The starting design, a 63-residue minibinder, had no well-defined position on its target, acireductone dioxygenase from Oikopleura dioica. All structures and changes in binding described here were computed, not measured.

Target sequence: MVKAWFFDEKIANPREPCQLENVSLEVVEALGCKLFKFDAENKEDCISLKKIVKDQNYNFQDEITVSREKLPEYEKKVKMFLEEHIHDDPEARACLDGSGYFDVRDKNDKWIRILVEKGDLLIVPAGIYHRFVPDLNDFIVAIRFFEGNPVWTPINRANEENIEKMPIRQKFLATLL

Starting design, the first baseline: MKIIVKPVYNKKRKEYTFFISHLGLNFAKVYIPAEGELSDEKAQKIADALAEFAKREYENGLI

Predicted structure:
Amino acid sequence: MVKAWFFDEKIANPREPCQLENVSLEVVEALGCKLFKFDAENKEDCISLKKIVKDQNYNFQDEITVSREKLPEYEKKVKMFLEEHIHDDPEARACLDGSGYFDVRDKNDKWIRILVEKGDLLIVPAGIYHRFVPDLNDFIVAIRFFEGNPVWTPINRANEENIEKMPIRQKFLATLL
Amino acid sequence: MKIIVKPVYNKKRKEYTFFISHLGLNFAKVYIPAEGELSDEKAQKIADALAEFAKREYENGLI
């Protein structure tokens, strides 16, 4: 079962759980997120993961390891991960090992924190404000799935003055009515 | 940042894994389907293109 909660912004270190009230899977899904389970020990034979890849027409994937030991320029990169942003396309991320937090903004502009662990696949919709925060375990191996050519460059909320008027942002907001 | 990309073919999965490393440590992988093993020259050309793409994207992009 995937765990989610409201993020306590009073906690100085966002890498701590920062847990307030639990948030149900139904609430997370109402924001347009999709959550699936898969067999991380045998992902090549996992029927549900194969079905998701086929149904979404994913034709490119990579695998990235985030940890202090392996990620070049780790401290700089972690600061960049915490910057809230949107993408033009949905983001599909499967956790093969370890864990991490994916934070999404709700209708009231409050952070909902989603704990992603080994065997979880999360898809966040295009246009939703989100960020990635390494937890205190400081280790995650994630598969990223794409339809078409990968675009890794985010549209940061702080840096784009007209982000609320962008078509993808407006399209996302329309799904919440 | 100095990026090295190494191709490895898996016959069973019919898939290349391109290991992306910095200073001898793999930090990312790219999976590309292929019906058969490519020549070393063709696989290396793909690896070189991925290295150039990764330099730009991993320096500026997010997870």
């Amino acid at each position: 079962m995937v765990k989610a909660w409201f993020f306590d912004e009073k906690i100085a270190n966002p890498r701590e759980p920062c847990q307030l009230e639990n948030v149900s899977l139904e609430v997370v899904e109402a924001l347009g997120c999709k959550l699936f389970k898969f067999d991380a020990e045998n992902k090549e034979d996992c029927i549900s993961l194969k079905k998701i890849v086929k149904d979404q027409n994913y034709n490119f994937q990579d695998e990235i390891t985030v940890s202090r030991e392996k990620l070049p320029e780790y401290e700089k990169k972690v600061k960049m991960f915490l910057e809230e942003h949107i993408h033009d396309d949905p983001e599909a991320r499967a956790c093969l090992d370890g864990s991490g937090y994916f934070d999404v903004r709700d209708k009231n502009d409050k952070w909902i924190r989603i704990l992603v662990e080994k065997g979880d696949l999360l898809i966040v919709p295009a246009g939703i404000y989100h960020r990635f925060v390494p937890d205190l375990n400081d280790f995650i191996v994630a598969i990223r799935f794409f339809e078409g050519n990968p675009v890794w460059t985010p549209i940061n909320r702080a840096n784009e003055e007209n982000i609320e008027k962008m078509p993808i942002r407006q399209k996302f907001l329309a799904t919440l009515l | 940042m100095k990026i090295i990309v190494k191709p490895v073919y898996n016959k069973k999965r019919k898939e290349y894994t391109f290991f992306i490393s910095h200073l001898g440590l793999n930090f990312a992988k790219v999976y590309i389907p292929a019906e058969g093993e490519l020549s070393d020259e063709k696989a290396q050309k793909i690896a070189d293109a991925l290295a150039e793409f990764a330099k730009r994207e991993y320096e500026n992009g997010l997870i």

Round 1 tried N60Q in the binder's helix, where Asn60 had no reliable contacts. The prediction was that, should this change be made, recognition of the target would continue about unaltered. The longer amide left the binder's position unresolved and was not kept.

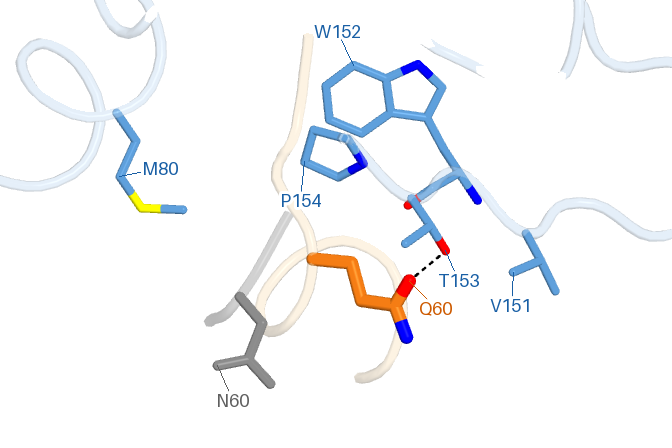
N60Q, with the old side chain gray, the new one orange, and target Met80 and Val151 to Pro154 blue. Here and below, any dashes link polar atoms that lie close in one sampled model; the text counts only contacts that most of the models share.

Round 2 tried L62W at the binder's Leu62, a C-terminal loop residue without established partners. Introduced into the baseline, it produced no net change in predicted binding. Trp62 lay against target Trp152 and Pro154, but these nonpolar contacts were apparently not enough, and leucine stayed.

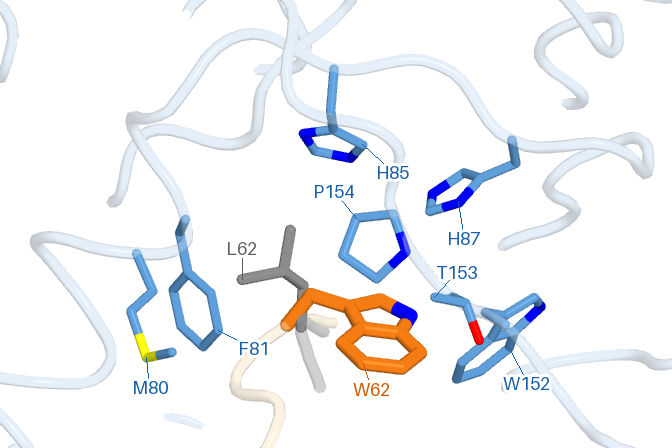
L62W, with target Phe81, His85, His87, Trp152 and Pro154.

Round 3 tried K29V in the binder's third strand, where the partners of Lys29 were unknown. The computed verdict on binding: worsened. Valine removed a positive charge, but without a credible complex the cause could not be traced.

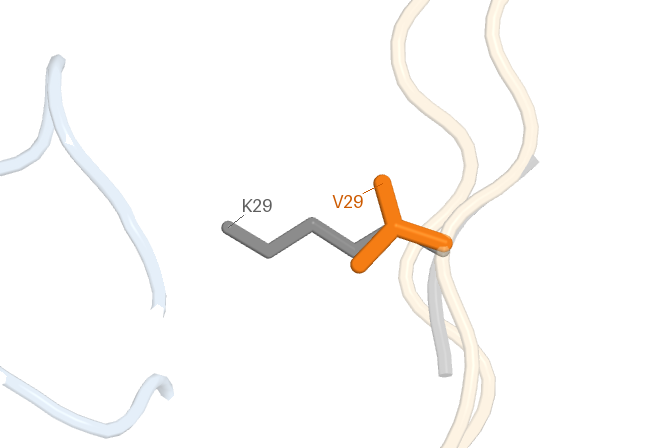
K29V, with the old binder overlaid on the new pose and no target residue in range.

Round 4 tried E57M, replacing the binder's helical Glu57, which had no assignable contacts, with a nonpolar residue. Predicted affinity diminished versus the baseline. Met57 could not be placed on the target either, leaving the loss unexplained.

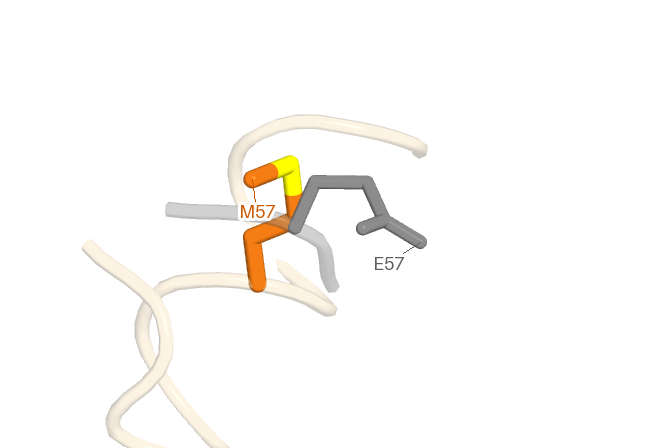
E57M, with the old binder overlaid on the new pose and no target residue nearby.

Round 5 returned to the binder's Leu62, still without clear partners. With L62Q, the design likely ranked below the baseline as a binder. No dependable contacts emerged, although the tolerance of tryptophan suggested that this position preferred a hydrophobic residue.

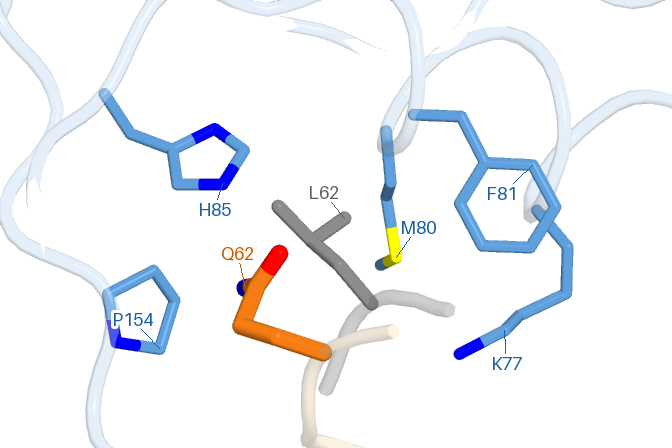
L62Q, with target Lys77, Met80, Phe81, His85 and Pro154.

Round 6 tried Y31Q, removing a third-strand aromatic ring whose contacts were undetermined. After the change, modelled affinity for the target was lower. The binder's placement remained too uncertain to say why.

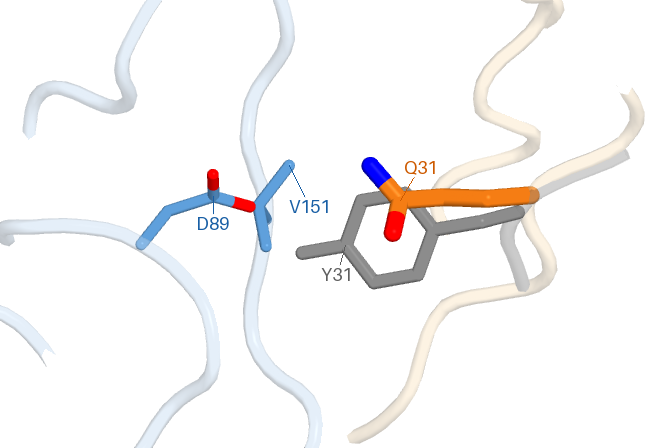
Y31Q, with the old binder overlaid on the new pose beside target Asp89 and Val151.

Round 7 tried H22R in the binder's second strand, where His22 had no defined partner. Should arginine be put there, recognition of the target was expected to deteriorate. No trustworthy contacts showed what the long, charged side chain did.

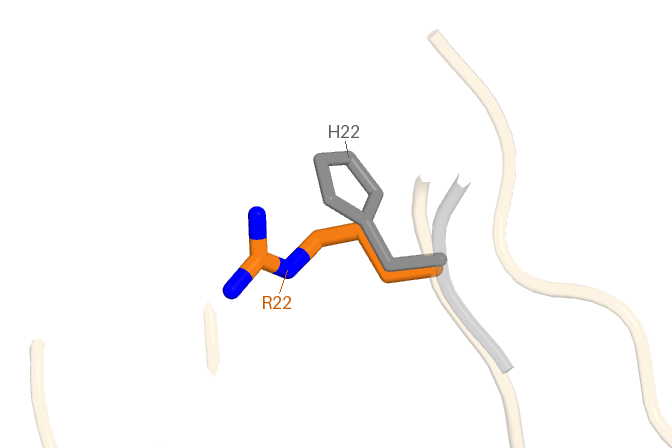
H22R, with the old binder overlaid on the new pose and no target residue close enough to draw.

Round 8 tried K29N, exchanging the binder's still unplaced Lys29 for a short, neutral amide. Introduced into the baseline, it produced a predicted loss in binding. The complex stayed unresolved, but a second loss here hinted that lysine's charge or reach mattered. The starting design remained the baseline.

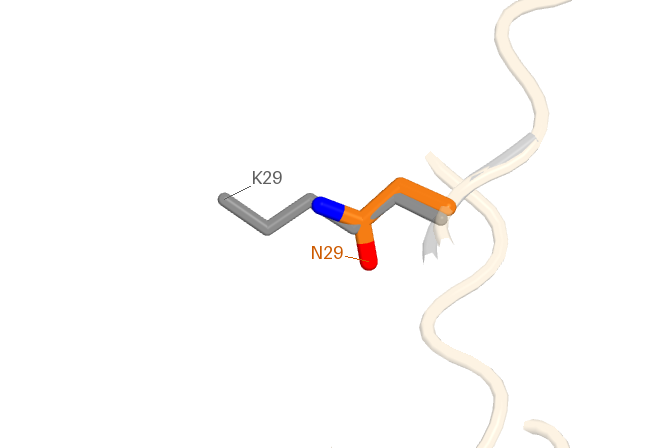
K29N, with the old binder overlaid on the new pose and no target residue in range.

Round 9 tried I63F at the binder's C-terminus, where Ile63 had no settled contacts. The computed verdict on binding: greatly improved. The binder now took a defined position, with Phe63 nestled among target Val66, Phe81, Arg93, Phe102, Phe132 and Ala142, and its backbone hydrogen-bonded to target His85 and His87. A flat ring probably filled this aromatic-rich pocket better than the smaller, branched isoleucine could. The I63F design became the baseline.

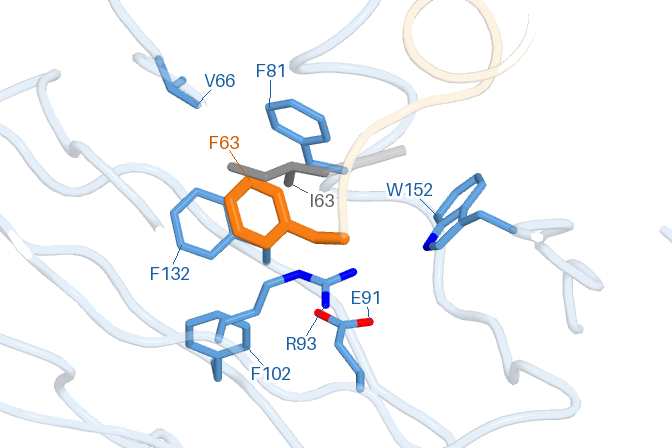
I63F, with target Val66, Phe81, Arg93, Phe102 and Phe132.

Round 10 tried F63Q, replacing the ring in that pocket with a polar amide. Predicted affinity diminished sharply versus the baseline. The binder lost its defined position, consistent with the ring serving as an anchor that neither glutamine nor isoleucine could supply. Phe63 stayed.

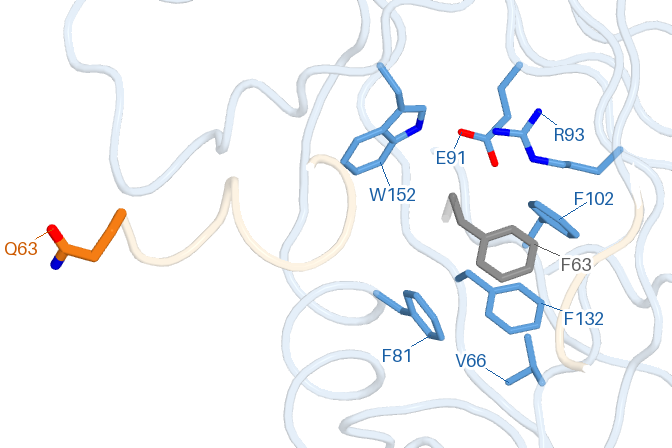
F63Q overlaid on the earlier pose, with target Val66, Phe81, Arg93, Phe102 and Phe132.

Round 11 changed the binder's third-strand Leu25, which rested against target Glu69. With L25Q, the design likely ranked far below the baseline as a binder. Gln25 only grazed target Glu69 and Lys70. Binder Phe27 also lost contact with Lys70, and the backbone of binder Leu62 lost its hydrogen bond to target Arg93. Leucine's nonpolar bulk may have helped seat the whole strand, and it was kept.

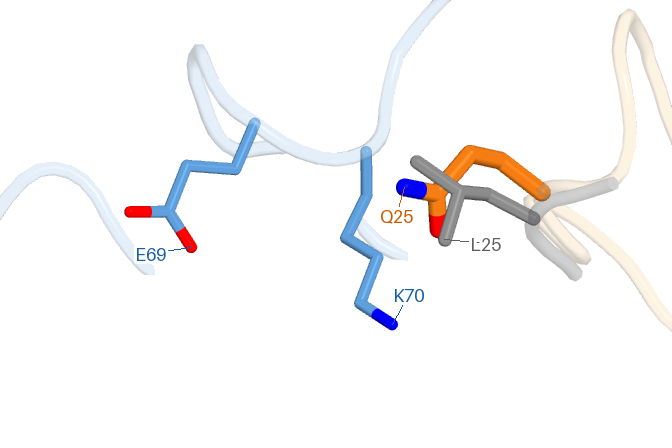
L25Q, with target Glu69 and Lys70.

Round 12 tried E59L in the binder's helix, where Glu59 only brushed target Lys77 and Met80. After the change, predicted affinity was lower. Leu59 made marginal contact with target Glu73, Lys76 and Met80, and the binder's tail changed partners. Its Leu62 gained target Pro154 but lost Leu71 and the hydrogen bond to Arg93, while its Phe63 gained target Ile140 and switched a backbone hydrogen bond from His85 to Arg93. Glutamate, which was retained, perhaps better suited an interface edge near lysines.

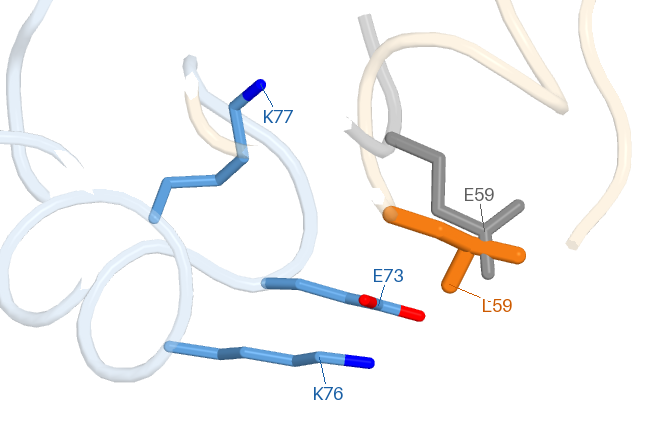
E59L, with target Glu73, Lys76 and Lys77.

Round 13 tried K29M. In this baseline, the binder's Lys29 lay against target Glu63, forming both a salt bridge and a backbone-to-backbone hydrogen bond with it. Should methionine take its place, recognition was predicted to deteriorate severely. The variant could no longer be placed reliably. Methionine has much of lysine's length but no charge, so the missing charge was the likely cause, in keeping with the valine and asparagine results. Lys29 stayed.

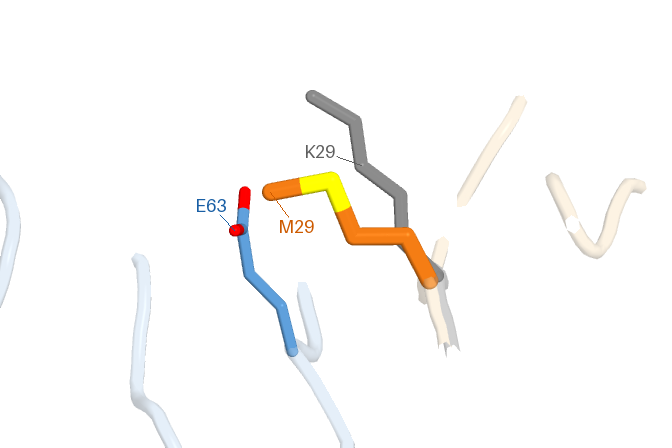
K29M overlaid on the earlier pose, with target Glu63.

Round 14 tried H22Y at the binder's His22, which now leaned on target Pro72. Introduced into the baseline, it produced a large predicted gain in binding. Tyr22 still touched Pro72, joined by binder Leu23 and Leu25, and binder Leu50 reached target Phe60. Binder Met1 left Pro72, binder Phe27 left target Lys70, and binder Tyr58 lost a hydrogen bond to target Asp62. Aromatic rings stack well on proline, and tyrosine may have seated this region better than the smaller histidine. That would also fit the loss with nonaromatic arginine, though on an earlier baseline. H22Y was carried forward.

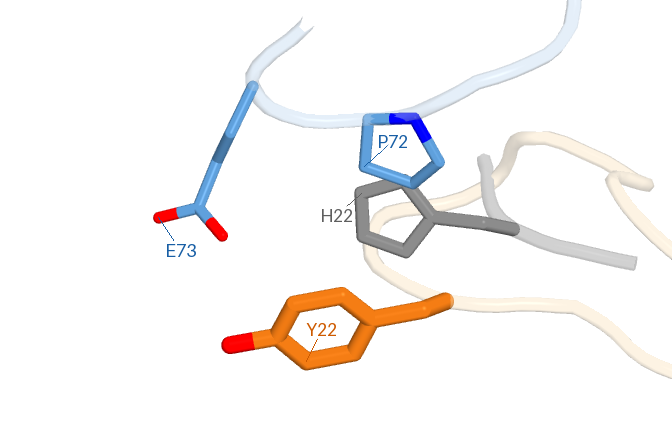
H22Y, with target Pro72 and Glu73.

Round 15 tried K42E, reversing the charge of a binder helix residue that made no lasting contact with the target. The computed verdict on binding: steady. Glu42 found no regular partner either, which probably explained why the charge mattered little. The baseline was unchanged.

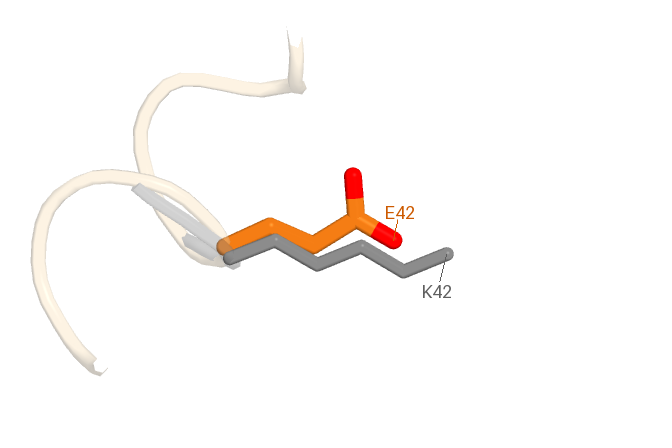
K42E, with no target residue close enough to draw.

Round 16 tried L62V. The binder's Leu62 now touched target Ile64, and its backbone hydrogen-bonded to target Arg144. Predicted affinity diminished versus the baseline. Val62 kept the hydrogen bond but sat against target His87, Trp152 and Pro154 instead. Binder Tyr22 gained target Glu73, and binder Phe63 gained target Ile140 and a backbone hydrogen bond to Arg93. However, binder Leu23, Lys29 and Glu57 lost their packing against target Pro72, Glu63 and Arg144, respectively. Taken with tryptophan and glutamine earlier, this suggested that position 62 needed a hydrophobic side chain larger than valine. Leucine stayed.

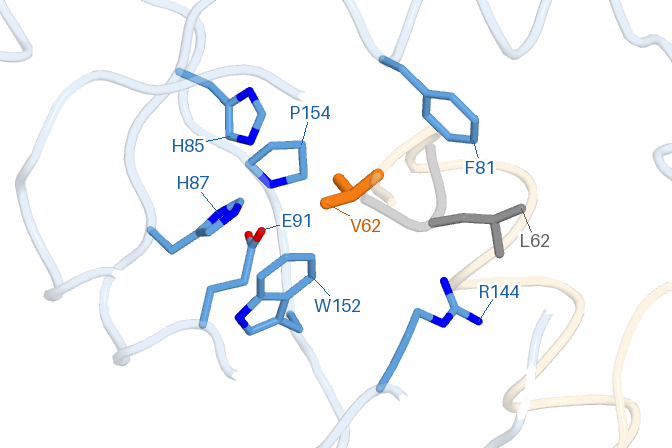
L62V, with target His87, Arg144, Trp152 and Pro154.

The best design overall carried I63F and H22Y. It was predicted to bind far better than the starting design, through a confidently modelled interface.

Final design: MKIIVKPVYNKKRKEYTFFISYLGLNFAKVYIPAEGELSDEKAQKIADALAEFAKREYENGLF

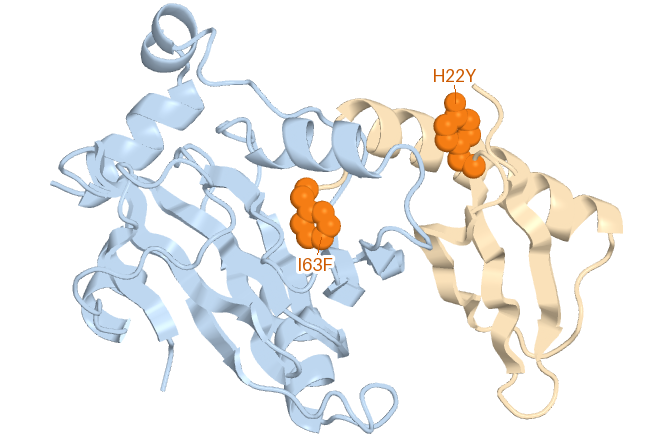
The final complex, with the target pale blue, the binder pale orange, and the binder's Tyr22 and Phe63 side chains as orange spheres.

The predictions favored two aromatic residues on the binder: phenylalanine at 63, in the target pocket lined by Phe81, Phe102 and Phe132, and tyrosine at 22, which gathered with Leu23, Leu25 and Phe27 around target Pro72. They also favored leucine at 25, a sizeable hydrophobic residue at 62, and a positively charged lysine at 29 facing target Glu63. The backbones of binder Phe27 and Lys29 paired with the target strand at Thr65 and Glu63, and binder Tyr31 added a hydrogen bond to Glu63.

Along the binder's helix, Glu57 formed a salt bridge with target Arg144, suggesting that an acid belonged there, while Leu50 and Phe53, neither of them varied, covered target Phe60. The predictions argued against glutamine at 25, 31, 62 or 63, arginine at 22, valine at 62, and uncharged replacements at 29, 57 or 59.